Client: My target is the energy transducer TonB from a Deltaproteobacteria bacterium, possibly a single domain of it: MARKLGLEGKVVVSFLLTKQGEVKEIRIEESSSHKLLDENAVDTIKKCSSLFPVPPTDVKVRLPISYRLERAFKE

My starting binder is a nanobody, numbered sequentially along its chain: EVQLVESGGGQVETGGSLRLSCQASGSISSILNMAWFRQRPGKEREFVATIIIALNLPTYGSSVKGRFTISRDNAKSTVYLQMNSLKPEDTAVYYCYAKTSSGTSWGQGTQVTVSS

Folding the sequences together gives this model.
Amino acid sequence: MARKLGLEGKVVVSFLLTKQGEVKEIRIEESSSHKLLDENAVDTIKKCSSLFPVPPTDVKVRLPISYRLERAFKE
Amino acid sequence: EVQLVESGGGQVETGGSLRLSCQASGSISSILNMAWFRQRPGKEREFVATIIIALNLPTYGSSVKGRFTISRDNAKSTVYLQMNSLKPEDTAVYYCYAKTSSGTSWGQGTQVTVSS
Repeated sequence: MARKLGLEGKVVVSFLLTKQGEVKEIRIEESSSHKLLDENAVDTIKKCSSLFPVPPTDVKVRLPISYRLERAFKE
Repeated sequence: EVQLVESGGGQVETGGSLRLSCQASGSISSILNMAWFRQRPGKEREFVATIIIALNLPTYGSSVKGRFTISRDNAKSTVYLQMNSLKPEDTAVYYCYAKTSSGTSWGQGTQVTVSS
């Protein structure tokens, strides 16, 4: 998560999840309006590629990712 | 080994909603993701949604277009599929799936029937 960057937002990413268990064609469908959050979302998907299901046929999937700054010291 | 039990299927009219549940038991600490697949009459089993357990991170097949929501009970290895705005095309057997570090497990399926 990009929490340590002090940024908040929501990004929706799409990618192809292949029947071999590979993640390909990663795209930003809805930008958070923060380049760093969008880039972190893509990097997260790449690093987690082995954690996704292995589908019986290639599928395009959609992943919403939310980034929130944890409240501290104020409330 | 992980065992999966689905529930919540049934018959509903077009536009209606259903909530499916899948409870995992056995070696549940090894689960990497839980997912829903479905098999429509005469079709092959297709991906619906998944959640990566460690990150609580949902992912959806593009064909469901925000009508379905996968979630889980944080205290249990139970996942839910909330299905809204159901269409006759959603009629299928819905299967729970779990991927572990050593393999995959499937439930026996629950029938969802959407009548026009």

Where does it sit?

Consultant: The modelled site spans the target's helical T44, C48, S50 and L51, the loop from F52 to T57, and the strand from V59 to I65. All structures and binding effects here are computed estimates that only experiments could confirm. Each variant is compared with the template, the best design so far.

Client: Does L57E raise, lower or preserve binding?

Consultant: The prediction is that it lowers it. The binder's L57, in CDR2, rests against the target's L63, and with glutamate no reliable pose emerges. A charge probably suits that nonpolar contact poorly.

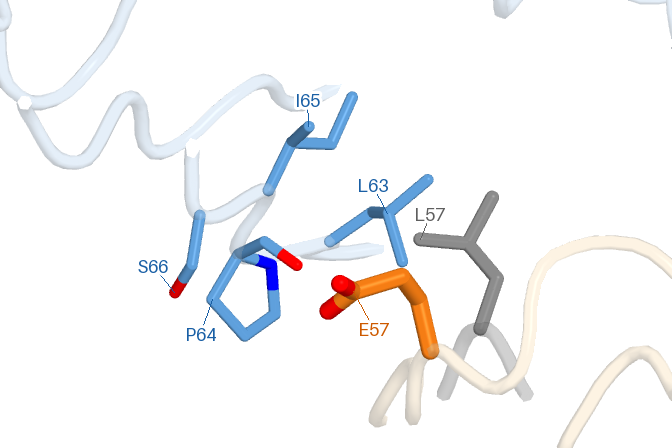
L57E near the target's L63, P64 and I65, with the old side chain gray, the new one orange and target residues blue. In every panel, a dashed line is a polar contact in that particular model; the description keeps to bonds found in a majority of the models.

Client: True or false: T59G strengthens binding.

Consultant: True, predicted binding improves greatly, and this becomes the template. The CDR2 threonine presses against the target's F15, V61 and L63, whereas glycine only grazes V61, R62 and L63. Removing the side chain may relieve crowding where the binder's neighboring Y60 and S62 pair with the target strand through their backbones.

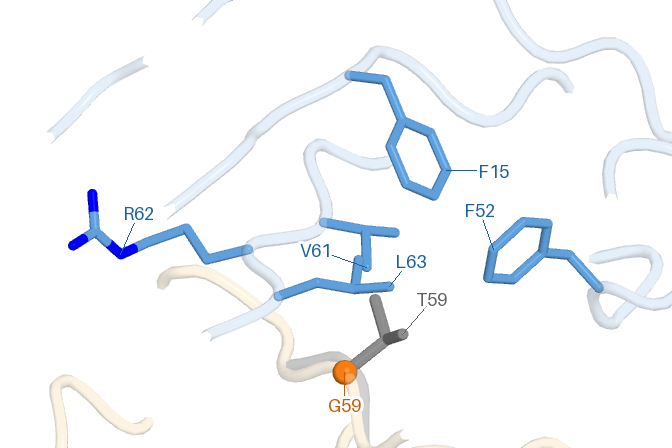
T59G with the target's F15, V61, R62 and L63.

Client: Do A54R and Y97R together strengthen the hold?

Consultant: No, predicted binding gets much weaker. The binder's A54, in CDR2, has no steady contact, but its Y97, in CDR3, lies against the target's P53 and hydrogen-bonds to the V54 backbone. The variant cannot be placed with confidence, and either arginine could be responsible.

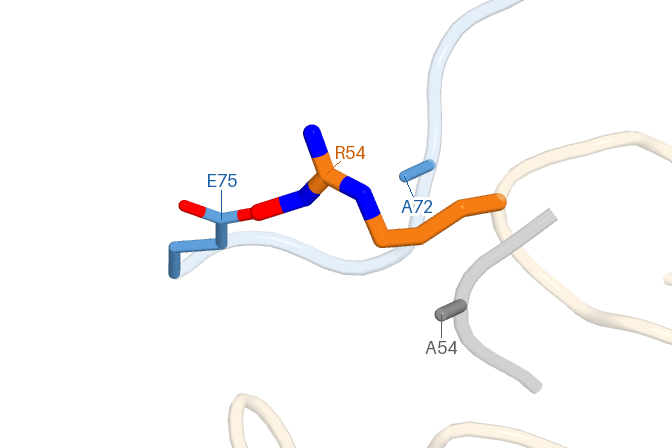
A54R with the target's A72 and E75.

Client: Is the L32Y variant worse than the template?

Consultant: No, it is predicted to be about equivalent, so leucine stays. Both side chains at this CDR1 position lean on the target's L51, and the ring adds no new partner.

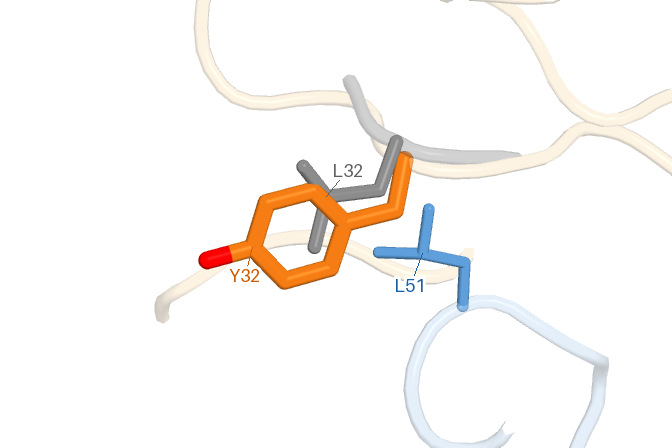
L32Y beside the target's L51.

Client: What do you predict for K99Q?

Consultant: Probably weaker engagement. The binder's K99, in CDR3, hydrogen-bonds to the backbone of the target's S50 and F52, while glutamine only brushes F52, P53 and V54. Lysine's reach and charge likely suit the backbone carbonyls at the helix end.

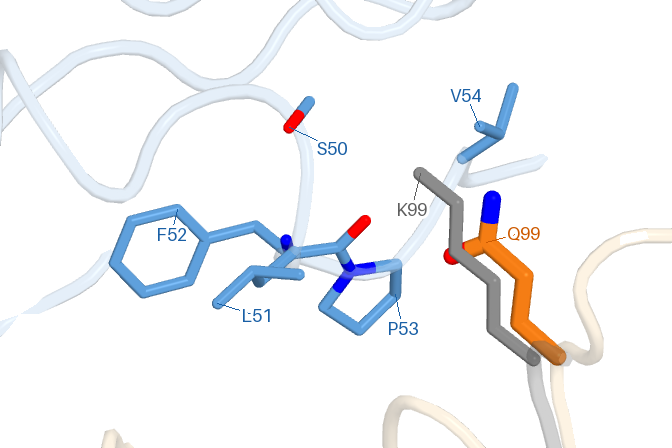
K99Q with the target's S50 through V54.

Client: Up, down or flat: binding after N33S and P58L?

Consultant: Up in the prediction, and both enter the template. In CDR1, serine keeps asparagine's contact with the target's P53 and adds a hydrogen bond to the L51 backbone. Position 58, in CDR2, skims the target strand either way. The binder's L55 gains the target's L51, though its Y60 loses P64 and its K65 nears the like-charged R62. Neither substitution can take sole credit.

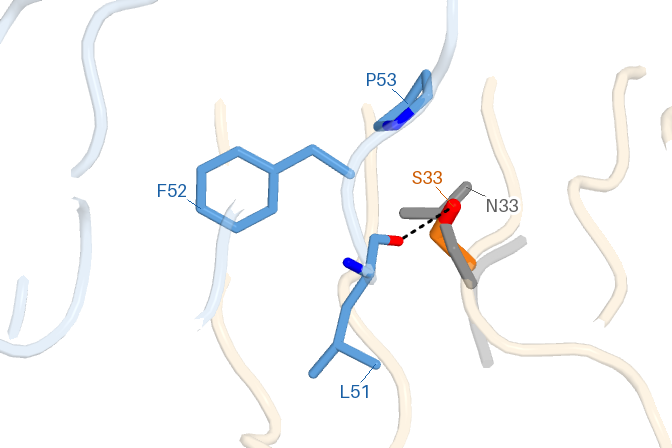
N33S with the target's L51, F52 and P53.

Client: Do A54P and Y97N raise, lower or preserve binding?

Consultant: They are predicted to lower it. Proline sits more firmly than alanine against the target's L51, but asparagine gives up tyrosine's packing with the target's P53 and its bond to V54. Losing the ring may outweigh the gains, though the pair isn't separated.

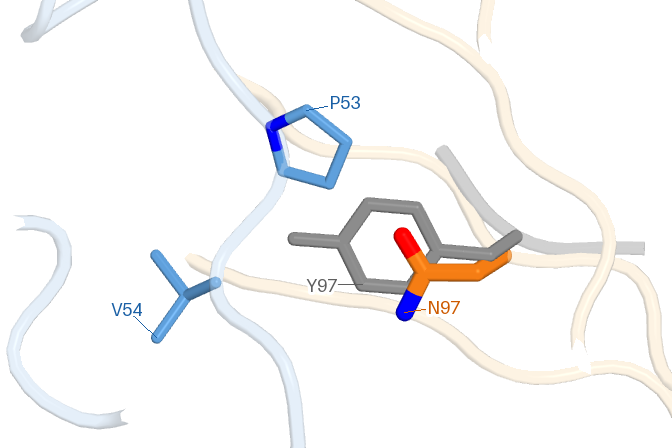
Y97N with the target's P53 and V54.

Client: True or false: S33N with G59T strengthens binding.

Consultant: False; predicted binding gets far weaker. Asparagine adds a hydrogen bond to the target's F52 backbone, and threonine meets V61 and L63 and bonds to the R62 backbone. However, the binder's F47 loses the target's V61, and its Y60 loses the backbone bond with R62. That fits crowding at position 59, without clearing asparagine.

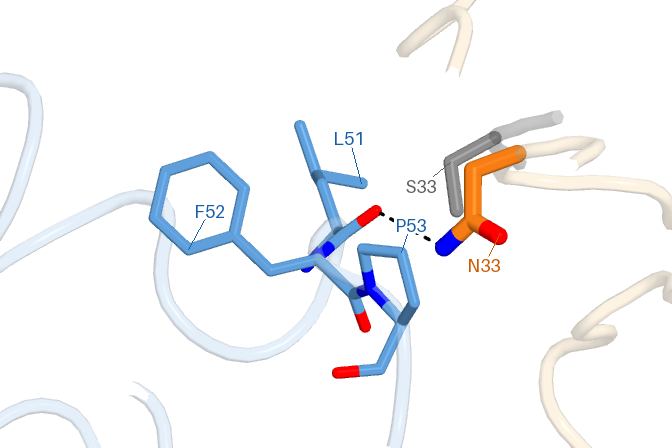
S33N with the target's L51, F52 and P53.

Client: Do L32M and K99V tighten the grip?

Consultant: No, predicted binding falls sharply, and the model finds no dependable pose. In the template, leucine covers the target's L51, and lysine touches V54 and bonds to the S50 and F52 backbone. Valine's side chain cannot make those bonds, but methionine may contribute too.

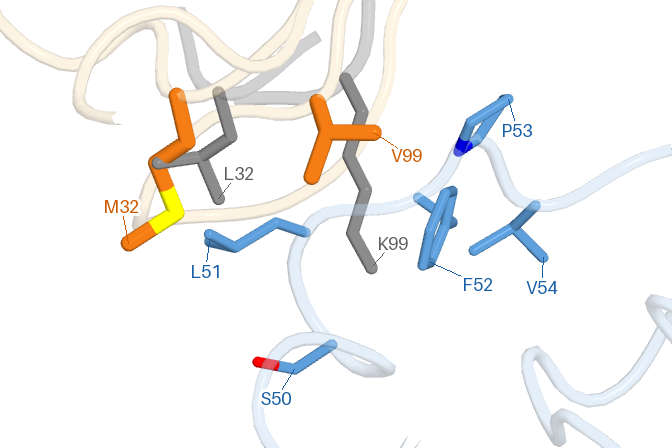
K99V and L32M with the target's S50 through V54.

Client: Is the variant with L55K and K99N worse than the template?

Consultant: Yes, it is predicted to be far worse. At CDR2 position 55, lysine keeps leucine's contact with the target's C48 but loses L51. Asparagine retains the bond to the target's F52, losing S50 and V54. Shortening residue 99 and placing a charge by a nonpolar patch could both cost something.

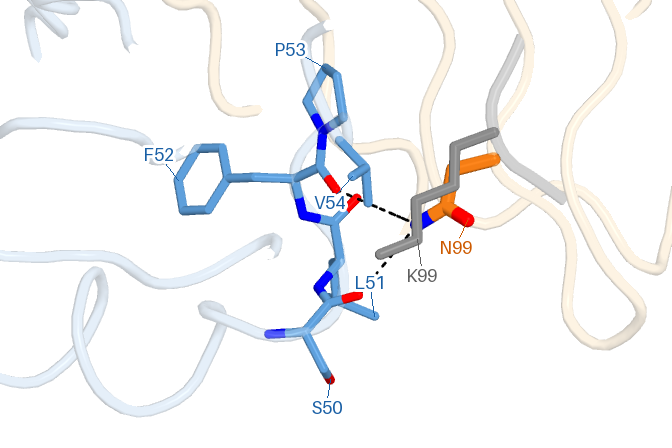
K99N with the target's S50 through V54.

Client: What would L58D do to engagement?

Consultant: Probably no change, so leucine stays. Either residue only skirts the target's R62, L63 and P64. The binder's K65 is no longer close to the target's R62, but that brings no clear predicted benefit.

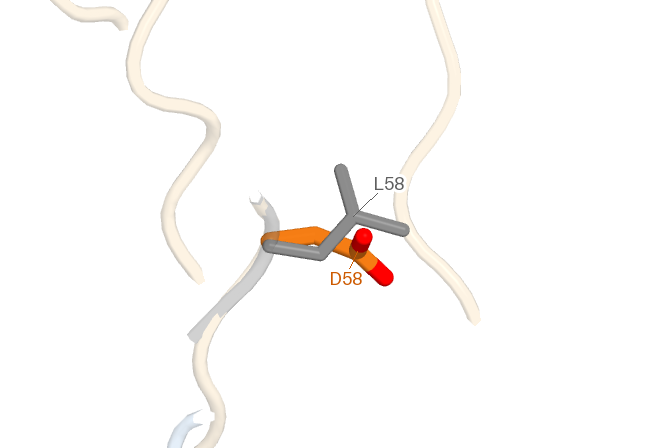
L58D, with no target residue close enough to be drawn.

Client: Up, down or flat after L55P and Y97W?

Consultant: Predicted binding goes up, and both are carried forward. Proline keeps the target's C48 and releases L51; tryptophan keeps P53 but drops the V54 bond. The binder's K99 also loses its bond to the target's S50. Meanwhile the binder's F37 and F47 gain the target's P53, and its T50 gains F52. Better nonpolar packing around that loop may explain the pair's advantage.

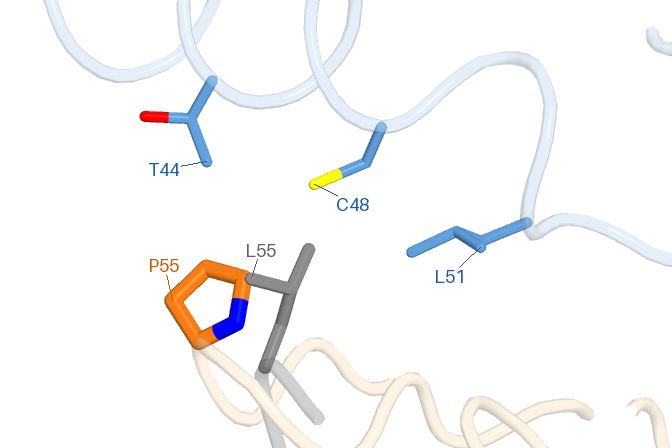
L55P with the target's T44, C48 and L51.

Client: Do L32G and G59S raise, lower or preserve binding?

Consultant: They lower it greatly in the prediction. Glycine at 32 all but abandons the target's L51, while serine at 59 pushes up against the target's L63. Lost packing and renewed crowding are both plausible causes.

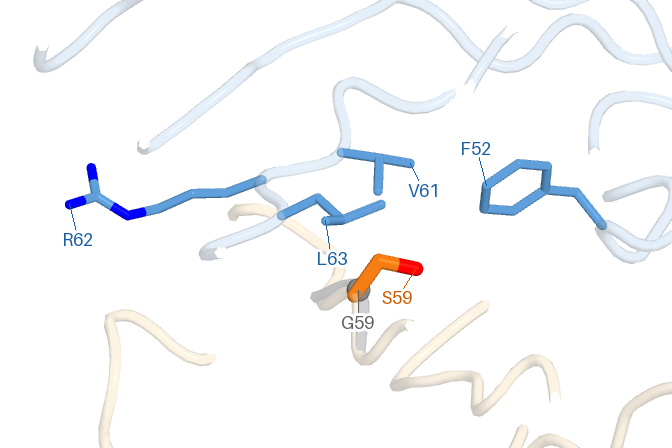
G59S with the target's F52, V61, R62 and L63.

Client: True or false: T50D with I52L strengthens binding.

Consultant: False; computed binding gets much weaker. In CDR2, aspartate still meets the target's F52 and P53, and leucine adds C48 to isoleucine's L51 and F52. The binder's L57 loses the target's T44 and C48. Burying a charge against nonpolar residues is a likely cost, though leucine's shape may also matter.

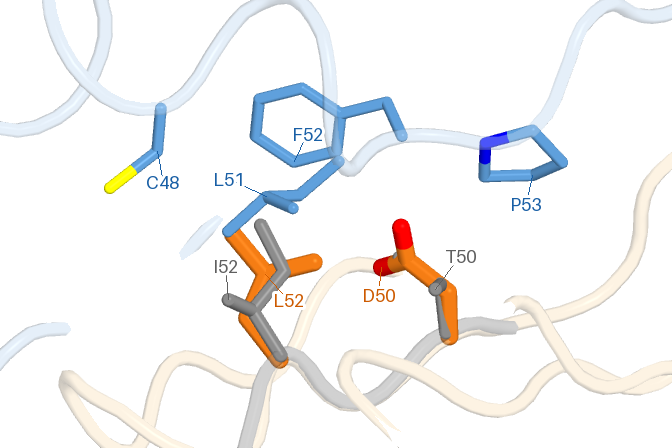
I52L and T50D with the target's C48, L51, F52 and P53.

Client: Does I52Y strengthen the hold?

Consultant: No, it is expected to be far weaker. Isoleucine nestles against the target's L51 and F52, while tyrosine yields no trustworthy pose. The space is probably too tight for its ring.

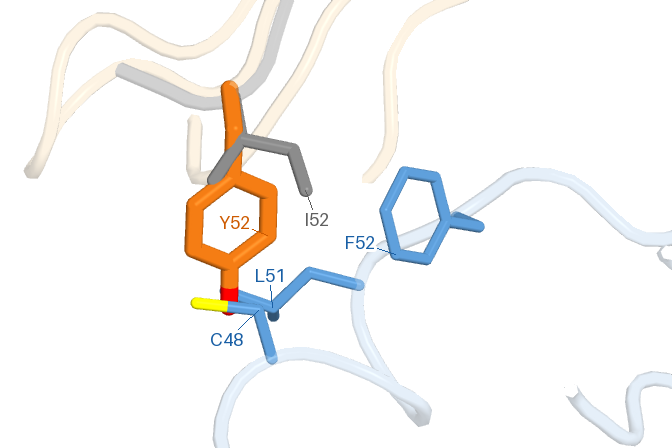
I52Y laid onto the template's pose, with the target's C48, L51 and F52.

Client: Is the variant with P55W and L57W worse than the template?

Consultant: Yes, far worse by prediction. Tryptophan at 55 adds the target's T44 to proline's C48. At 57, it keeps the target's T44, L63 and I65 but trades C48 for I45. The pose shifts, suggesting that the rings are too bulky together.

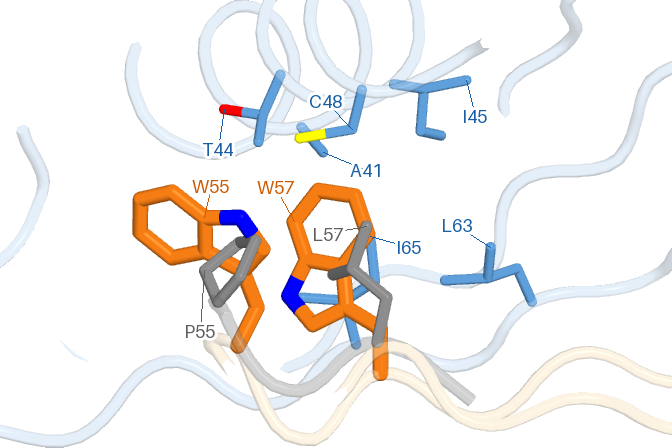
L57W and P55W with the target's T44, I45, C48, L63 and I65.

Client: What do you expect from L58P and W97Y?

Consultant: Probably weaker engagement. Position 58 stays peripheral. Tyrosine regains its bond to the target's V54, and the binder's K99 bonds to S50 and F52 again. Yet the binder's F47, T50 and L57 lose the target's P53, F52 and T44, respectively. Packing may matter more than those bonds, although proline could also alter CDR2's shape.

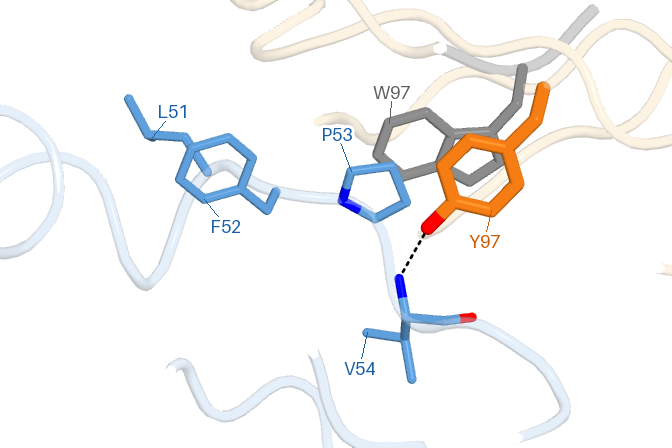
W97Y with the target's L51 through V54.

Client: Up, down or flat after I52Y and G59L?

Consultant: Far down in the prediction, with no credible pose. Isoleucine's fit against the target's L51 and F52 is replaced, and bulk is added where glycine skims the target strand. I52Y does this alone, so leucine's share is unknown.

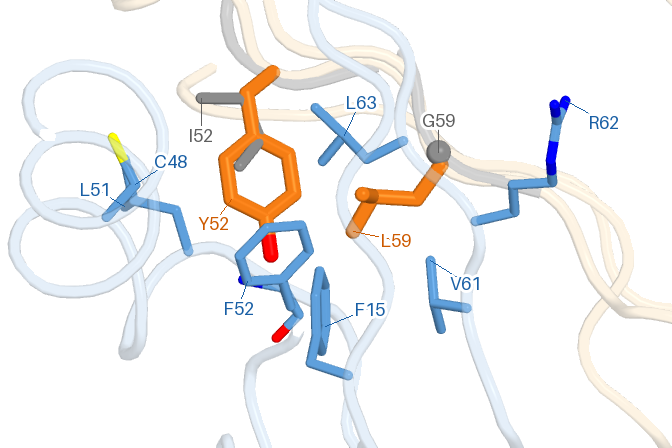
I52Y and G59L laid onto the template's pose, with the target's L51, F52, V61 and L63.

Client: Does L57I raise, lower or preserve binding?

Consultant: It is predicted to roughly preserve it, so leucine stays. Leucine reaches the target's T44, C48, L63 and I65, and isoleucine only T44. The contacts don't explain why that costs so little.

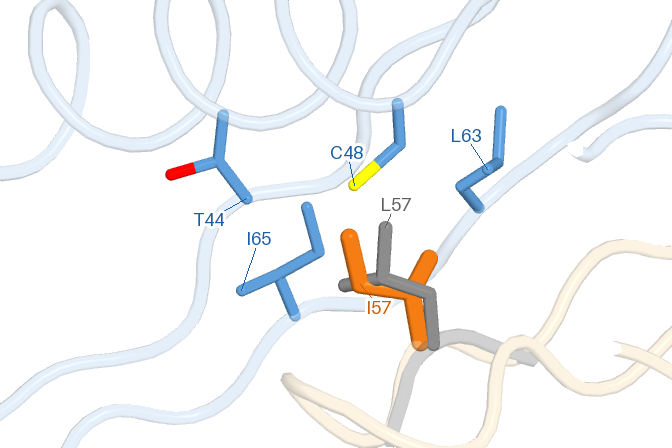
L57I with the target's T44, C48, L63 and I65.

Client: Which design is best overall?

Consultant: The one carrying N33S, L55P, P58L, T59G and Y97W, with a confidently modelled interface and far better predicted binding than the start: EVQLVESGGGQVETGGSLRLSCQASGSISSILSMAWFRQRPGKEREFVATIIIAPNLLGYGSSVKGRFTISRDNAKSTVYLQMNSLKPEDTAVYYCWAKTSSGTSWGQGTQVTVSS

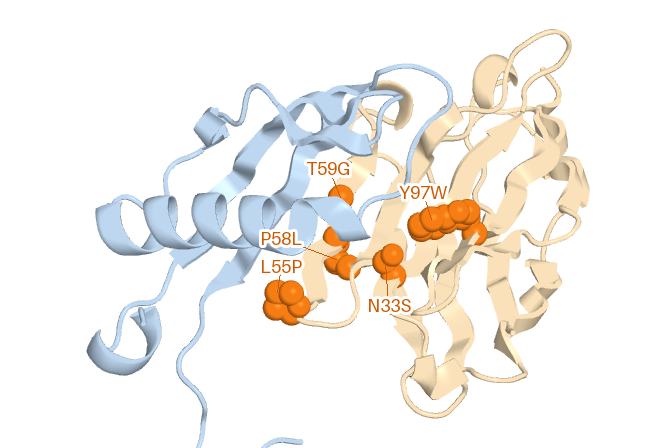
The final complex, with the target pale blue, the binder pale orange and side chains that differ from the start as orange spheres.

Client: So what does this target want from a binder?

Consultant: The predictions favor close nonpolar packing around the target's L51, F52 and P53. The binder supplies it with leucine or tyrosine at 32, isoleucine at 52, uncharged T50, and aromatics at framework positions 37 and 47 and CDR3 position 97. Along the target strand, they favor glycine at binder position 59, apparently leaving room for Y60 and S62 to pair with the backbone of the target's R62 and K60.

They also favor leucine or isoleucine at binder position 57 and lysine at 99, although that lysine ends up against the target's L51 without its earlier hydrogen bonds. The binder's S33, P55 and W97 are supported only as members of pairs, and position 58 accepts leucine or aspartate.

The predictions argue against charges on the nonpolar patch, tyrosine at binder position 52, paired tryptophans at 55 and 57, and added bulk at 59. Extra contacts alone do not reliably improve predicted binding.